Tuning a nanobody against a STAS domain-containing protein

The target is a STAS domain-containing protein from Planctomycetaceae, or possibly one domain of it: MVENLEIFEVEVSAPNLVVVPQGSTLQFLYSNVQTESNKVLRLFDAPEIKNVIIDLSKVDYLDSIIIGSIIRLLQRARQTGGQAVFCNACENMQNILKCIKVGSLWPLFETREEAIAAINAN

The starting binder is a nanobody: QLQLVESGGGLVQAGGSMRLSCAASGSLSDYVVGWHRQAPGKQRELVAAIIDEFTFYDDSVKGRFTISRDNTKNTVYLQMNSLKVEDTAVYYCARGGFGGGRSYDYWGQGTQVTVSS

Modelled complex:
Amino acid sequence: MVENLEIFEVEVSAPNLVVVPQGSTLQFLYSNVQTESNKVLRLFDAPEIKNVIIDLSKVDYLDSIIIGSIIRLLQRARQTGGQAVFCNACENMQNILKCIKVGSLWPLFETREEAIAAINAN
Amino acid sequence: QLQLVESGGGLVQAGGSMRLSCAASGSLSDYVVGWHRQAPGKQRELVAAIIDEFTFYDDSVKGRFTISRDNTKNTVYLQMNSLKVEDTAVYYCARGGFGGGRSYDYWGQGTQVTVSS
């Protein structure tokens, strides 16, 4: 159970990790973003964690620093043999993912429930 | 080099409580630490794990067992409540290795927990 992360809300239900970015803010120090991102990445040191679901329900924009951190999480899950997916992207976020060509690398599902069902089907 | 020593096991009546401790000769704070158990004739299975403030539990123990950590003492605990006969097993403390390896590389010798009806 994860509490008091500010930039990423994390929900752990092994083998799935759901990461909910809370927004992009110029008020966050770069070191705080990196510290939280590294803390979330360490969850993959636990053998019980395999998959990551990035739930974009709280955002309509993300800056490059947050997007970079999200990409590291997705790559880590795939590197360890798990699945990595997005869900709940509004139209603006879908356009951003398309522009940076992330959508061709990782699947995007309309809802969290669909993402979980797809991971479980594999 | 790292040594893990479990303590707190013993005989307990069903419905009772027991607390296991795992004392480490070095730091646990940057690593996953798990309690595993092995009942006679069964494979070793994860019971609970902790990394930073994150905890994971096997479904069979959710709501009854609580894993916790005291980094100032290099110690991890397993509080076991509402014990059942099927919880009878040798309980092992284990610590993960480097990230990327994703395995429990250091193991204690275990402590016996016996739950009588």

The site centers on the target's helical residues Lys39, Arg42, Leu43, Phe44 and Asp45 and the following loop, Ala46 to Lys50. Val10 and Val12 on a strand add nonpolar surface, and Thr80 joins from another helix. Numbering is sequential along each chain and follows no antibody scheme. All structures and outcomes here are computed, and none is measured. Each design is made from the running best and compared with it.

What does Y104F, in the binder's CDR3 loop, do to the starting design? Predicted affinity falls sharply. Tyr104 rests against target Pro47 and Glu48 and hydrogen-bonds to Glu48. Phenylalanine keeps the ring but lacks the hydroxyl, and the binder can no longer be placed reliably, which suggests that the hydrogen bond matters.

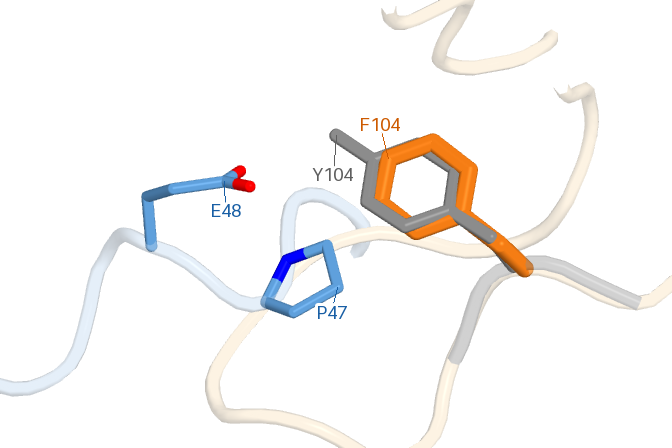
Y104F is overlaid on the earlier pose, with the old side chain gray, the new one orange, and target Pro47 and Glu48 blue. In every panel, a dashed line is a polar contact in that particular model; some don't hold up in repeat predictions, and the text doesn't count them.

How does R102I, in the same loop, fare? It is expected to be a far weaker binder. Arg102 hydrogen-bonds to the backbone of target Phe44, Ala46, Pro47 and Ile49 and lies against Pro47 and Thr80. An isoleucine side chain is shorter and donates no hydrogen bonds, probably the reason no convincing complex emerges.

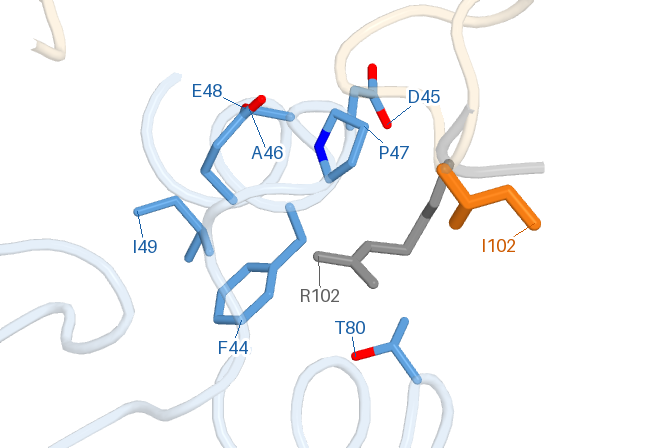
R102I is overlaid on the earlier pose beside target Phe44 through Ile49 and Thr80.

What about D52N/S103V, in CDR2 and CDR3? Predicted binding is much weaker, with no dependable pose. Binder Asp52 forms a salt bridge with target Arg42, which neutral asparagine cannot, while binder Ser103 only grazes target Pro47. Either the lost charge or the branched valine could be responsible.

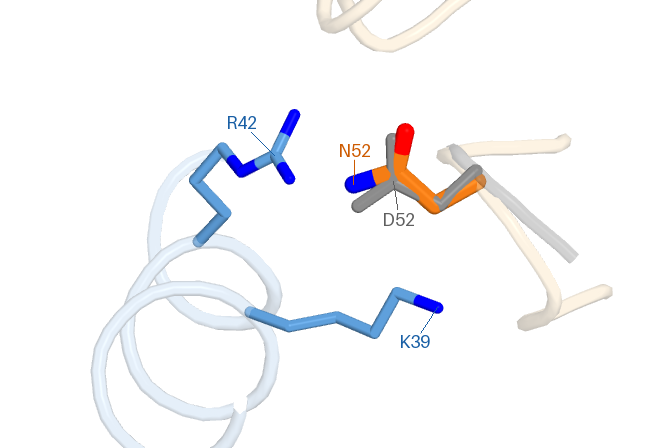
D52N is overlaid on the earlier pose near target Lys39 and Arg42.

Does S29A in CDR1 make a difference? Predicted affinity stays about level. Ser29 just brushes target Arg42 and alanine makes no lasting contact, so the hydroxyl seems to add little. The starting design remains the running best.

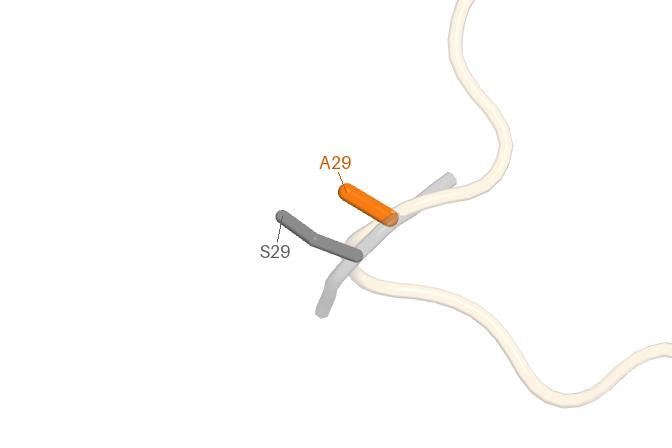
S29A is shown with no target residue close enough to draw.

What follows from reversing a CDR2 charge with E53K? The change is expected to reduce affinity greatly. Glu53 forms a salt bridge with target Lys39. Lysine would put two positive charges together there, a likely reason the binder's placement becomes uncertain.

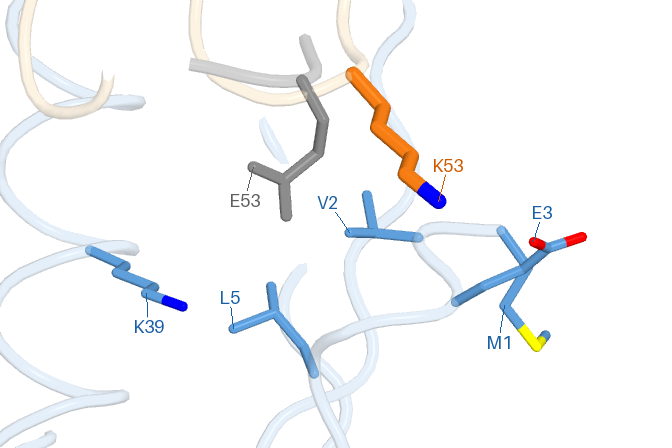
E53K is shown with target Val2, Glu3, Leu5 and Lys39.

How does CDR3 respond to G99P? Predicted affinity rises, and this design becomes the running best. Glycine and proline alike only skim target Asp45, but binder Ile51 gains a contact with that aspartate. Proline restricts the backbone, so it may favor a loop shape that suits the site.

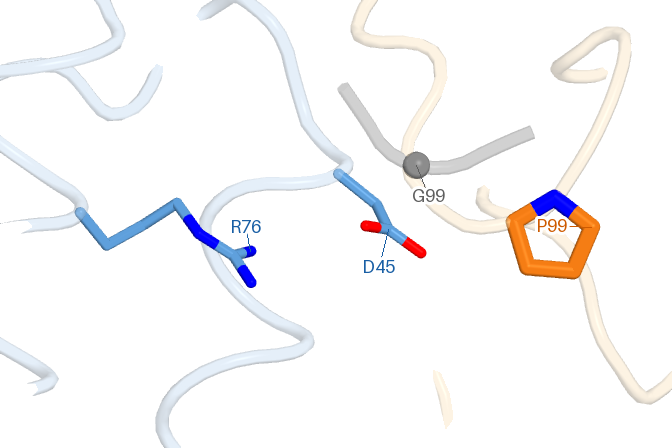
G99P is shown with target Asp45 and Arg76.

With Pro99 carried forward, what does F56W in CDR2 do? Predicted binding is far weaker. Phe56 sits on a nonpolar patch of target Val12, Ala46 and Ile49. Tryptophan gives no trustworthy pose, perhaps because this version of the binder cannot accommodate the larger ring.

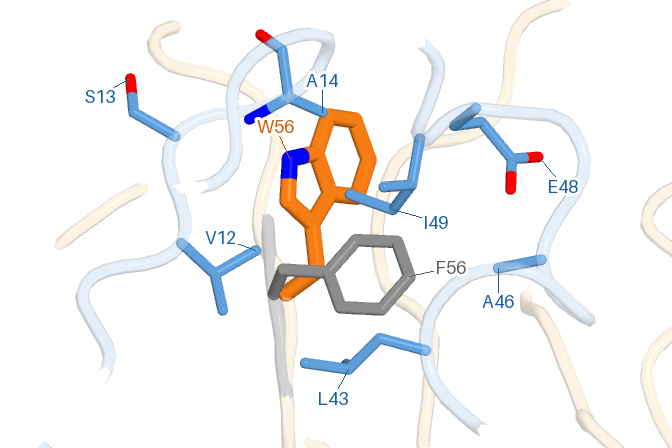
F56W is overlaid on the earlier pose among target Val12, Leu43, Ala46, Glu48 and Ile49.

What does Y104F do now that CDR3 contains Pro99? Again, it is expected to be a much weaker binder. In the running best, Tyr104 still touches target Pro47 and hydrogen-bonds to Glu48. Removing the hydroxyl once more leaves the complex poorly defined, reinforcing the case for that bond.

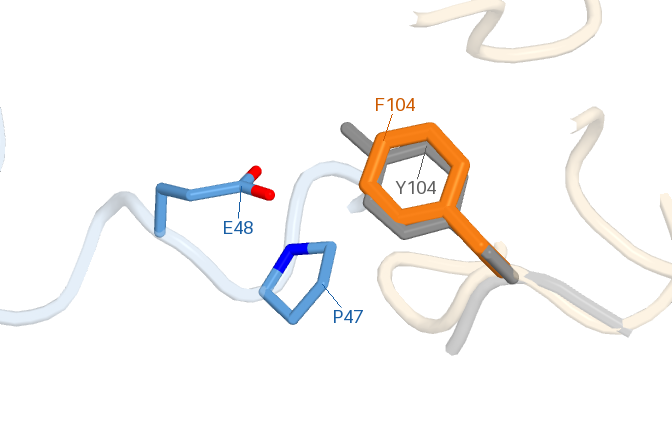
Y104F is overlaid on the earlier pose beside target Pro47 and Glu48.

And F54R, in CDR2? Predicted affinity falls steeply, and no reliable pose remains. Phe54 nestles among target Val2, Leu5, Val10, Lys39 and Leu43. These neighbors are nonpolar or positively charged, so they probably make a poor home for arginine.

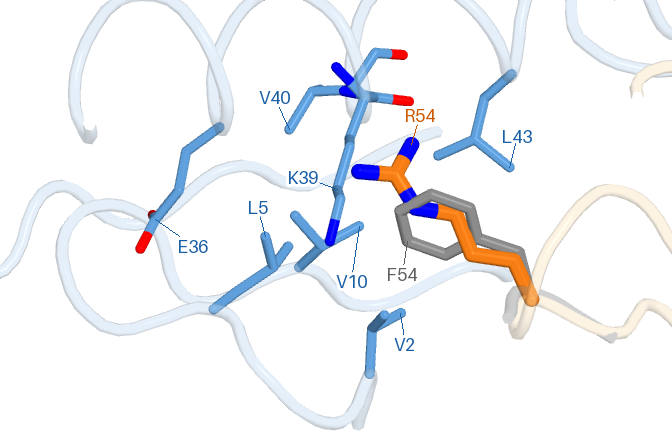
F54R is overlaid on the earlier pose among target Val2, Leu5, Val10, Lys39 and Leu43.

What happens when G101E adds a charge to CDR3? Predicted binding is essentially unchanged, and the change is not kept. Gly101 has only a glancing contact with target Asp45, and glutamate finds no steady partner, so it may simply face solvent.

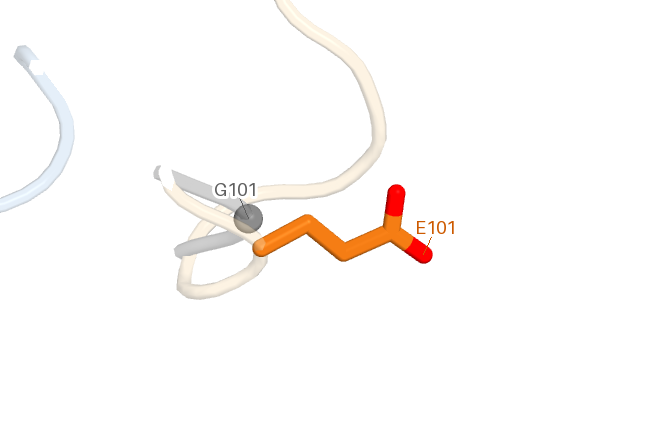
G101E is shown with no target residue in drawing range.

How about L28I in CDR1? It is expected to leave affinity about the same, and leucine stays. Neither of these similar side chains makes a persistent contact with the target.

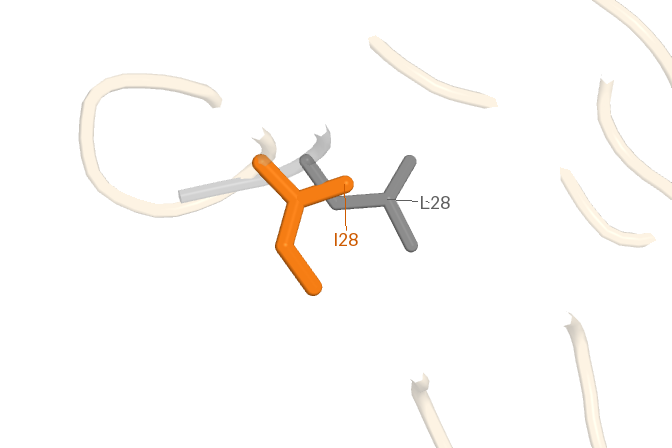
L28I is shown with no target residue near enough to draw.

What comes of Y31W/I51D, spanning CDR1 and CDR2? The pair is expected to reduce affinity severely, leaving no clear pose. Binder Tyr31 hardly reaches target Arg42, whereas binder Ile51 presses against target Arg42, Leu43 and Asp45. Aspartate would remove nonpolar surface and bring a like charge near Asp45, although the bulkier tryptophan may also contribute.

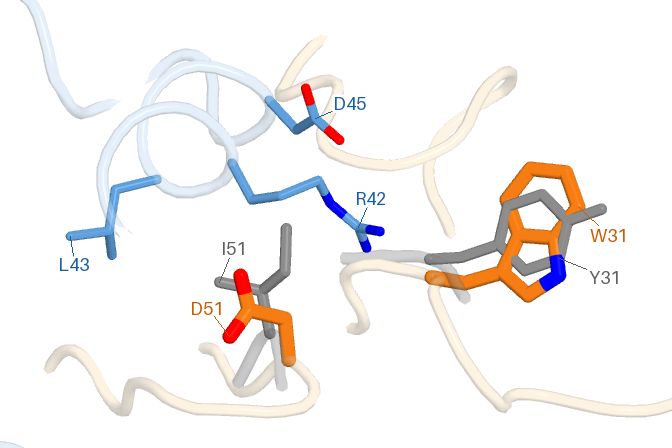
Y31W/I51D is overlaid on the earlier pose near target Arg42, Leu43 and Asp45.

What comes of V32L/F98P, spanning CDR1 and CDR3? This design is expected to be a stronger binder and becomes the running best. Leu32 leans on target Ala46 as valine did, and neither residue at binder position 98 has a steady target contact. Elsewhere, binder Glu53 gains packing against target Lys39, and binder Phe54 against target Val40. The larger leucine or a stiffer CDR3 may adjust the fit, but their effects cannot be separated.

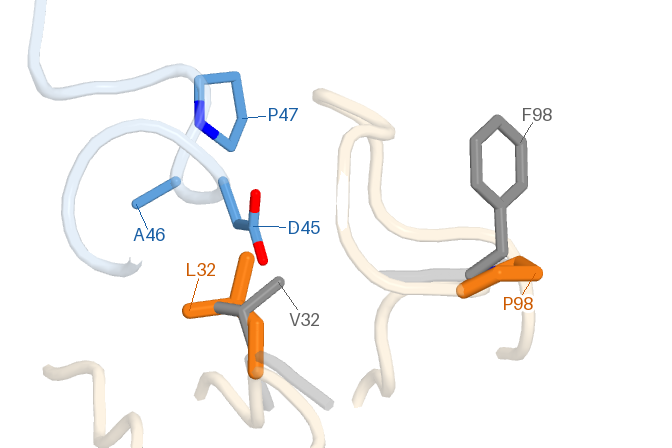
V32L/F98P is shown with target Asp45, Ala46 and Pro47.

With Leu32, Pro98 and Pro99 in place, how does F54L/R102Y, in CDR2 and CDR3, compare? Predicted binding is weaker. Leu54 keeps target Val2, Leu5, Lys39 and Leu43 but loses Val10 and Val40. Tyr102 lies against target Phe44, Asp45 and Thr80 without arginine's hydrogen bonds to the backbone. Binder Asp59 gains a hydrogen bond to target Ser13, while binder Glu53 loses its packing against Lys39. Both changes give up contacts, so either could explain the decline.

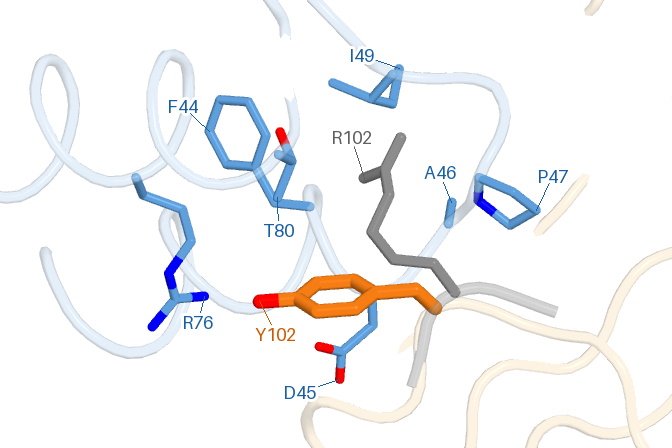
R102Y is shown with target Phe44 through Pro47, Ile49 and Thr80.

Does L28I in CDR1 behave differently in this running best? Predicted affinity again holds about steady. Neither leucine nor isoleucine engages the target consistently, and the change is not carried forward.

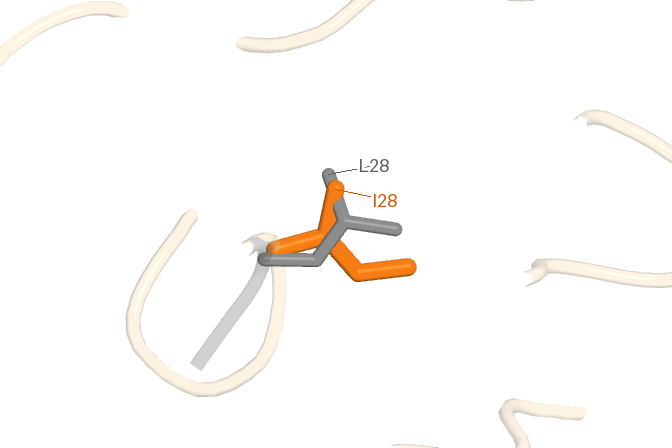
L28I appears with no target residue close enough to draw.

What is the effect of G100R in CDR3? Predicted affinity falls a long way, and the binder has no well-defined placement. Gly100 makes a backbone hydrogen bond with target Asp45. Arginine might seem a good partner for an aspartate, but the loop may need glycine's small size or its unusual backbone angles.

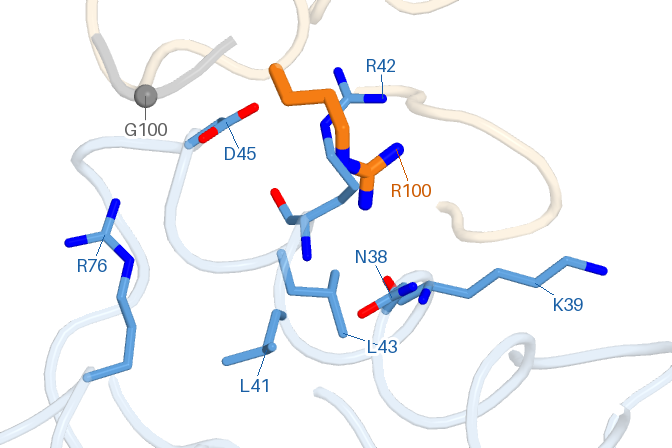
G100R is overlaid on the earlier pose near target Arg42, Asp45 and Arg76.

What does F56W in CDR2 do when V32L/F98P is present? This time it is expected to enhance affinity, and the design becomes the running best. Trp56 keeps phenylalanine's contacts with target Val12, Ala46 and Ile49, adds Leu43 and Glu48, and hydrogen-bonds to Glu48, as its ring NH allows. These gains apparently outweigh the loss of binder Asp52's salt bridge to target Arg42, and of packing by binder Ile51 and Glu53 against target Asp45 and Lys39, respectively. Only V32L/F98P distinguishes this design from the earlier F56W design, though the contacts do not show how that pair reverses the result.

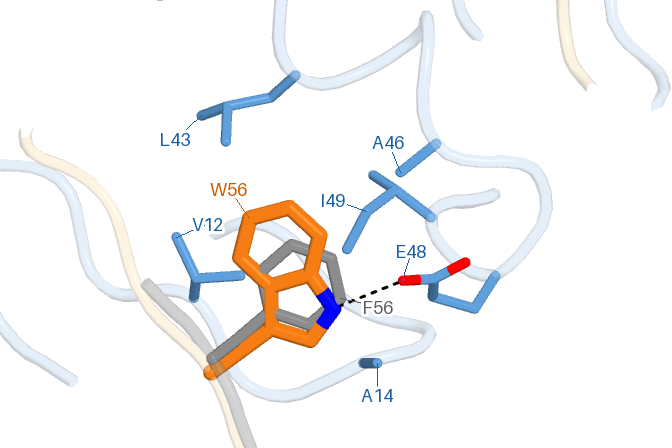
F56W is shown among target Val12, Leu43, Ala46, Glu48 and Ile49.

With Trp56 kept, where does P99H in CDR3 lead? Predicted binding is far weaker. Pro99 now rests on target Arg42, whereas His99 makes a backbone hydrogen bond with target Arg76 in a shifted pose. Binder Asp30 gains a salt bridge to target Lys39, and binder Tyr31 meets target Arg42. However, the binder's framework Leu46 leaves target Glu48, and its Phe54 loses target Val10 and Lys39. Proline may help hold the arrangement that supports those contacts.

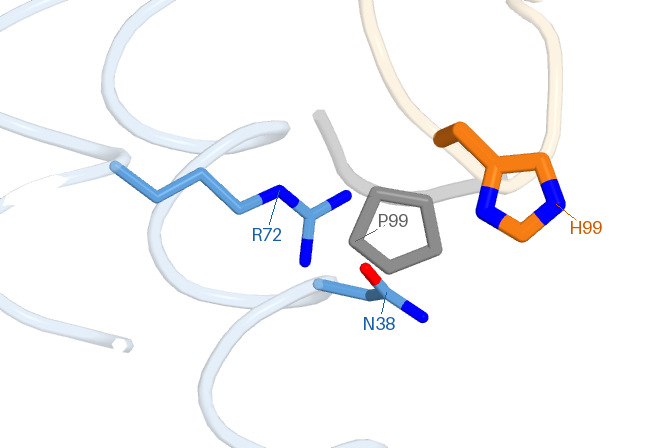
P99H is shown near target Asn38 and Arg72, with the old binder overlaid on the new pose.

How does A49R/I51A, both in CDR2, turn out? It is expected to be a far weaker binder, with no credible pose. Binder Ala49 scarcely meets target Glu48, and binder Ile51 lies against target Arg42. The new arginine may crowd the interface, the new alanine may leave a gap, or both.

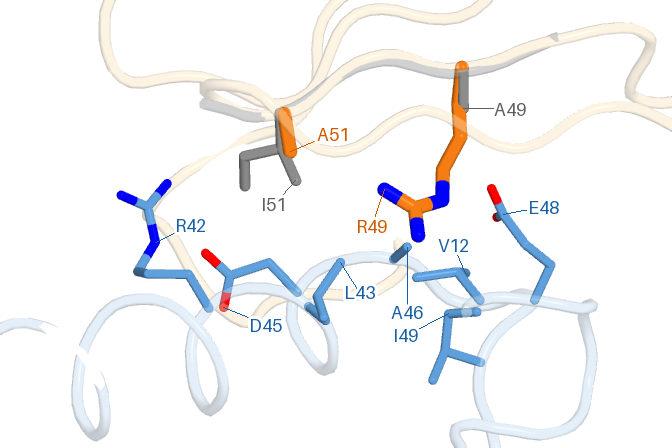
A49R/I51A is overlaid on the earlier pose near target Arg42, Leu43, Ala46 and Glu48.

The best design overall carries V32L/F56W/F98P/G99P. Its interface is predicted with confidence, and it is expected to be a far stronger binder than the start: QLQLVESGGGLVQAGGSMRLSCAASGSLSDYLVGWHRQAPGKQRELVAAIIDEFTWYDDSVKGRFTISRDNTKNTVYLQMNSLKVEDTAVYYCARGGPPGGRSYDYWGQGTQVTVSS

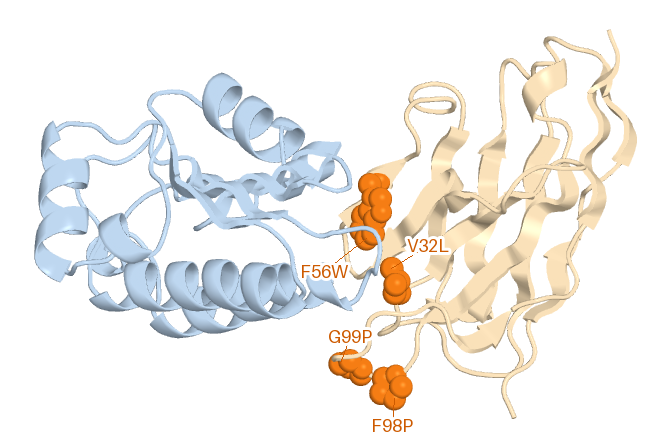
The whole final complex is shown with the target pale blue, the binder pale orange, and side chains that differ from the start as orange spheres.

Against this target, the predictions favor a binder that covers the nonpolar patches with aromatic rings and hydrogen-bonds to the end of the helix and the following loop. In CDR2, Phe54 covers target Val10 and Leu43, Ile51 lies along target Arg42, and acidic Glu53 pairs with target Lys39. Binder position 56 takes an aromatic ring over target Val12, Ala46 and Ile49, with tryptophan favored only once Leu32 and Pro98 are present. A change that does poorly in one setting can therefore be worth revisiting in another.

In CDR3, the predictions favor Arg102 for bonding to the target's backbone, Tyr104 with its hydroxyl for target Glu48, and rigid Pro99 followed by small Gly100 near target Arg42 and Asp45. They disfavor a positive charge at binder positions 53 and 54, histidine at 99, arginine at 100, isoleucine at 102 and phenylalanine at 104. Replacing Ile51 also looks risky, though that evidence comes only from paired changes. The changes tried at binder positions 28, 29 and 101, which have little or no contact with the target, hardly move predicted affinity.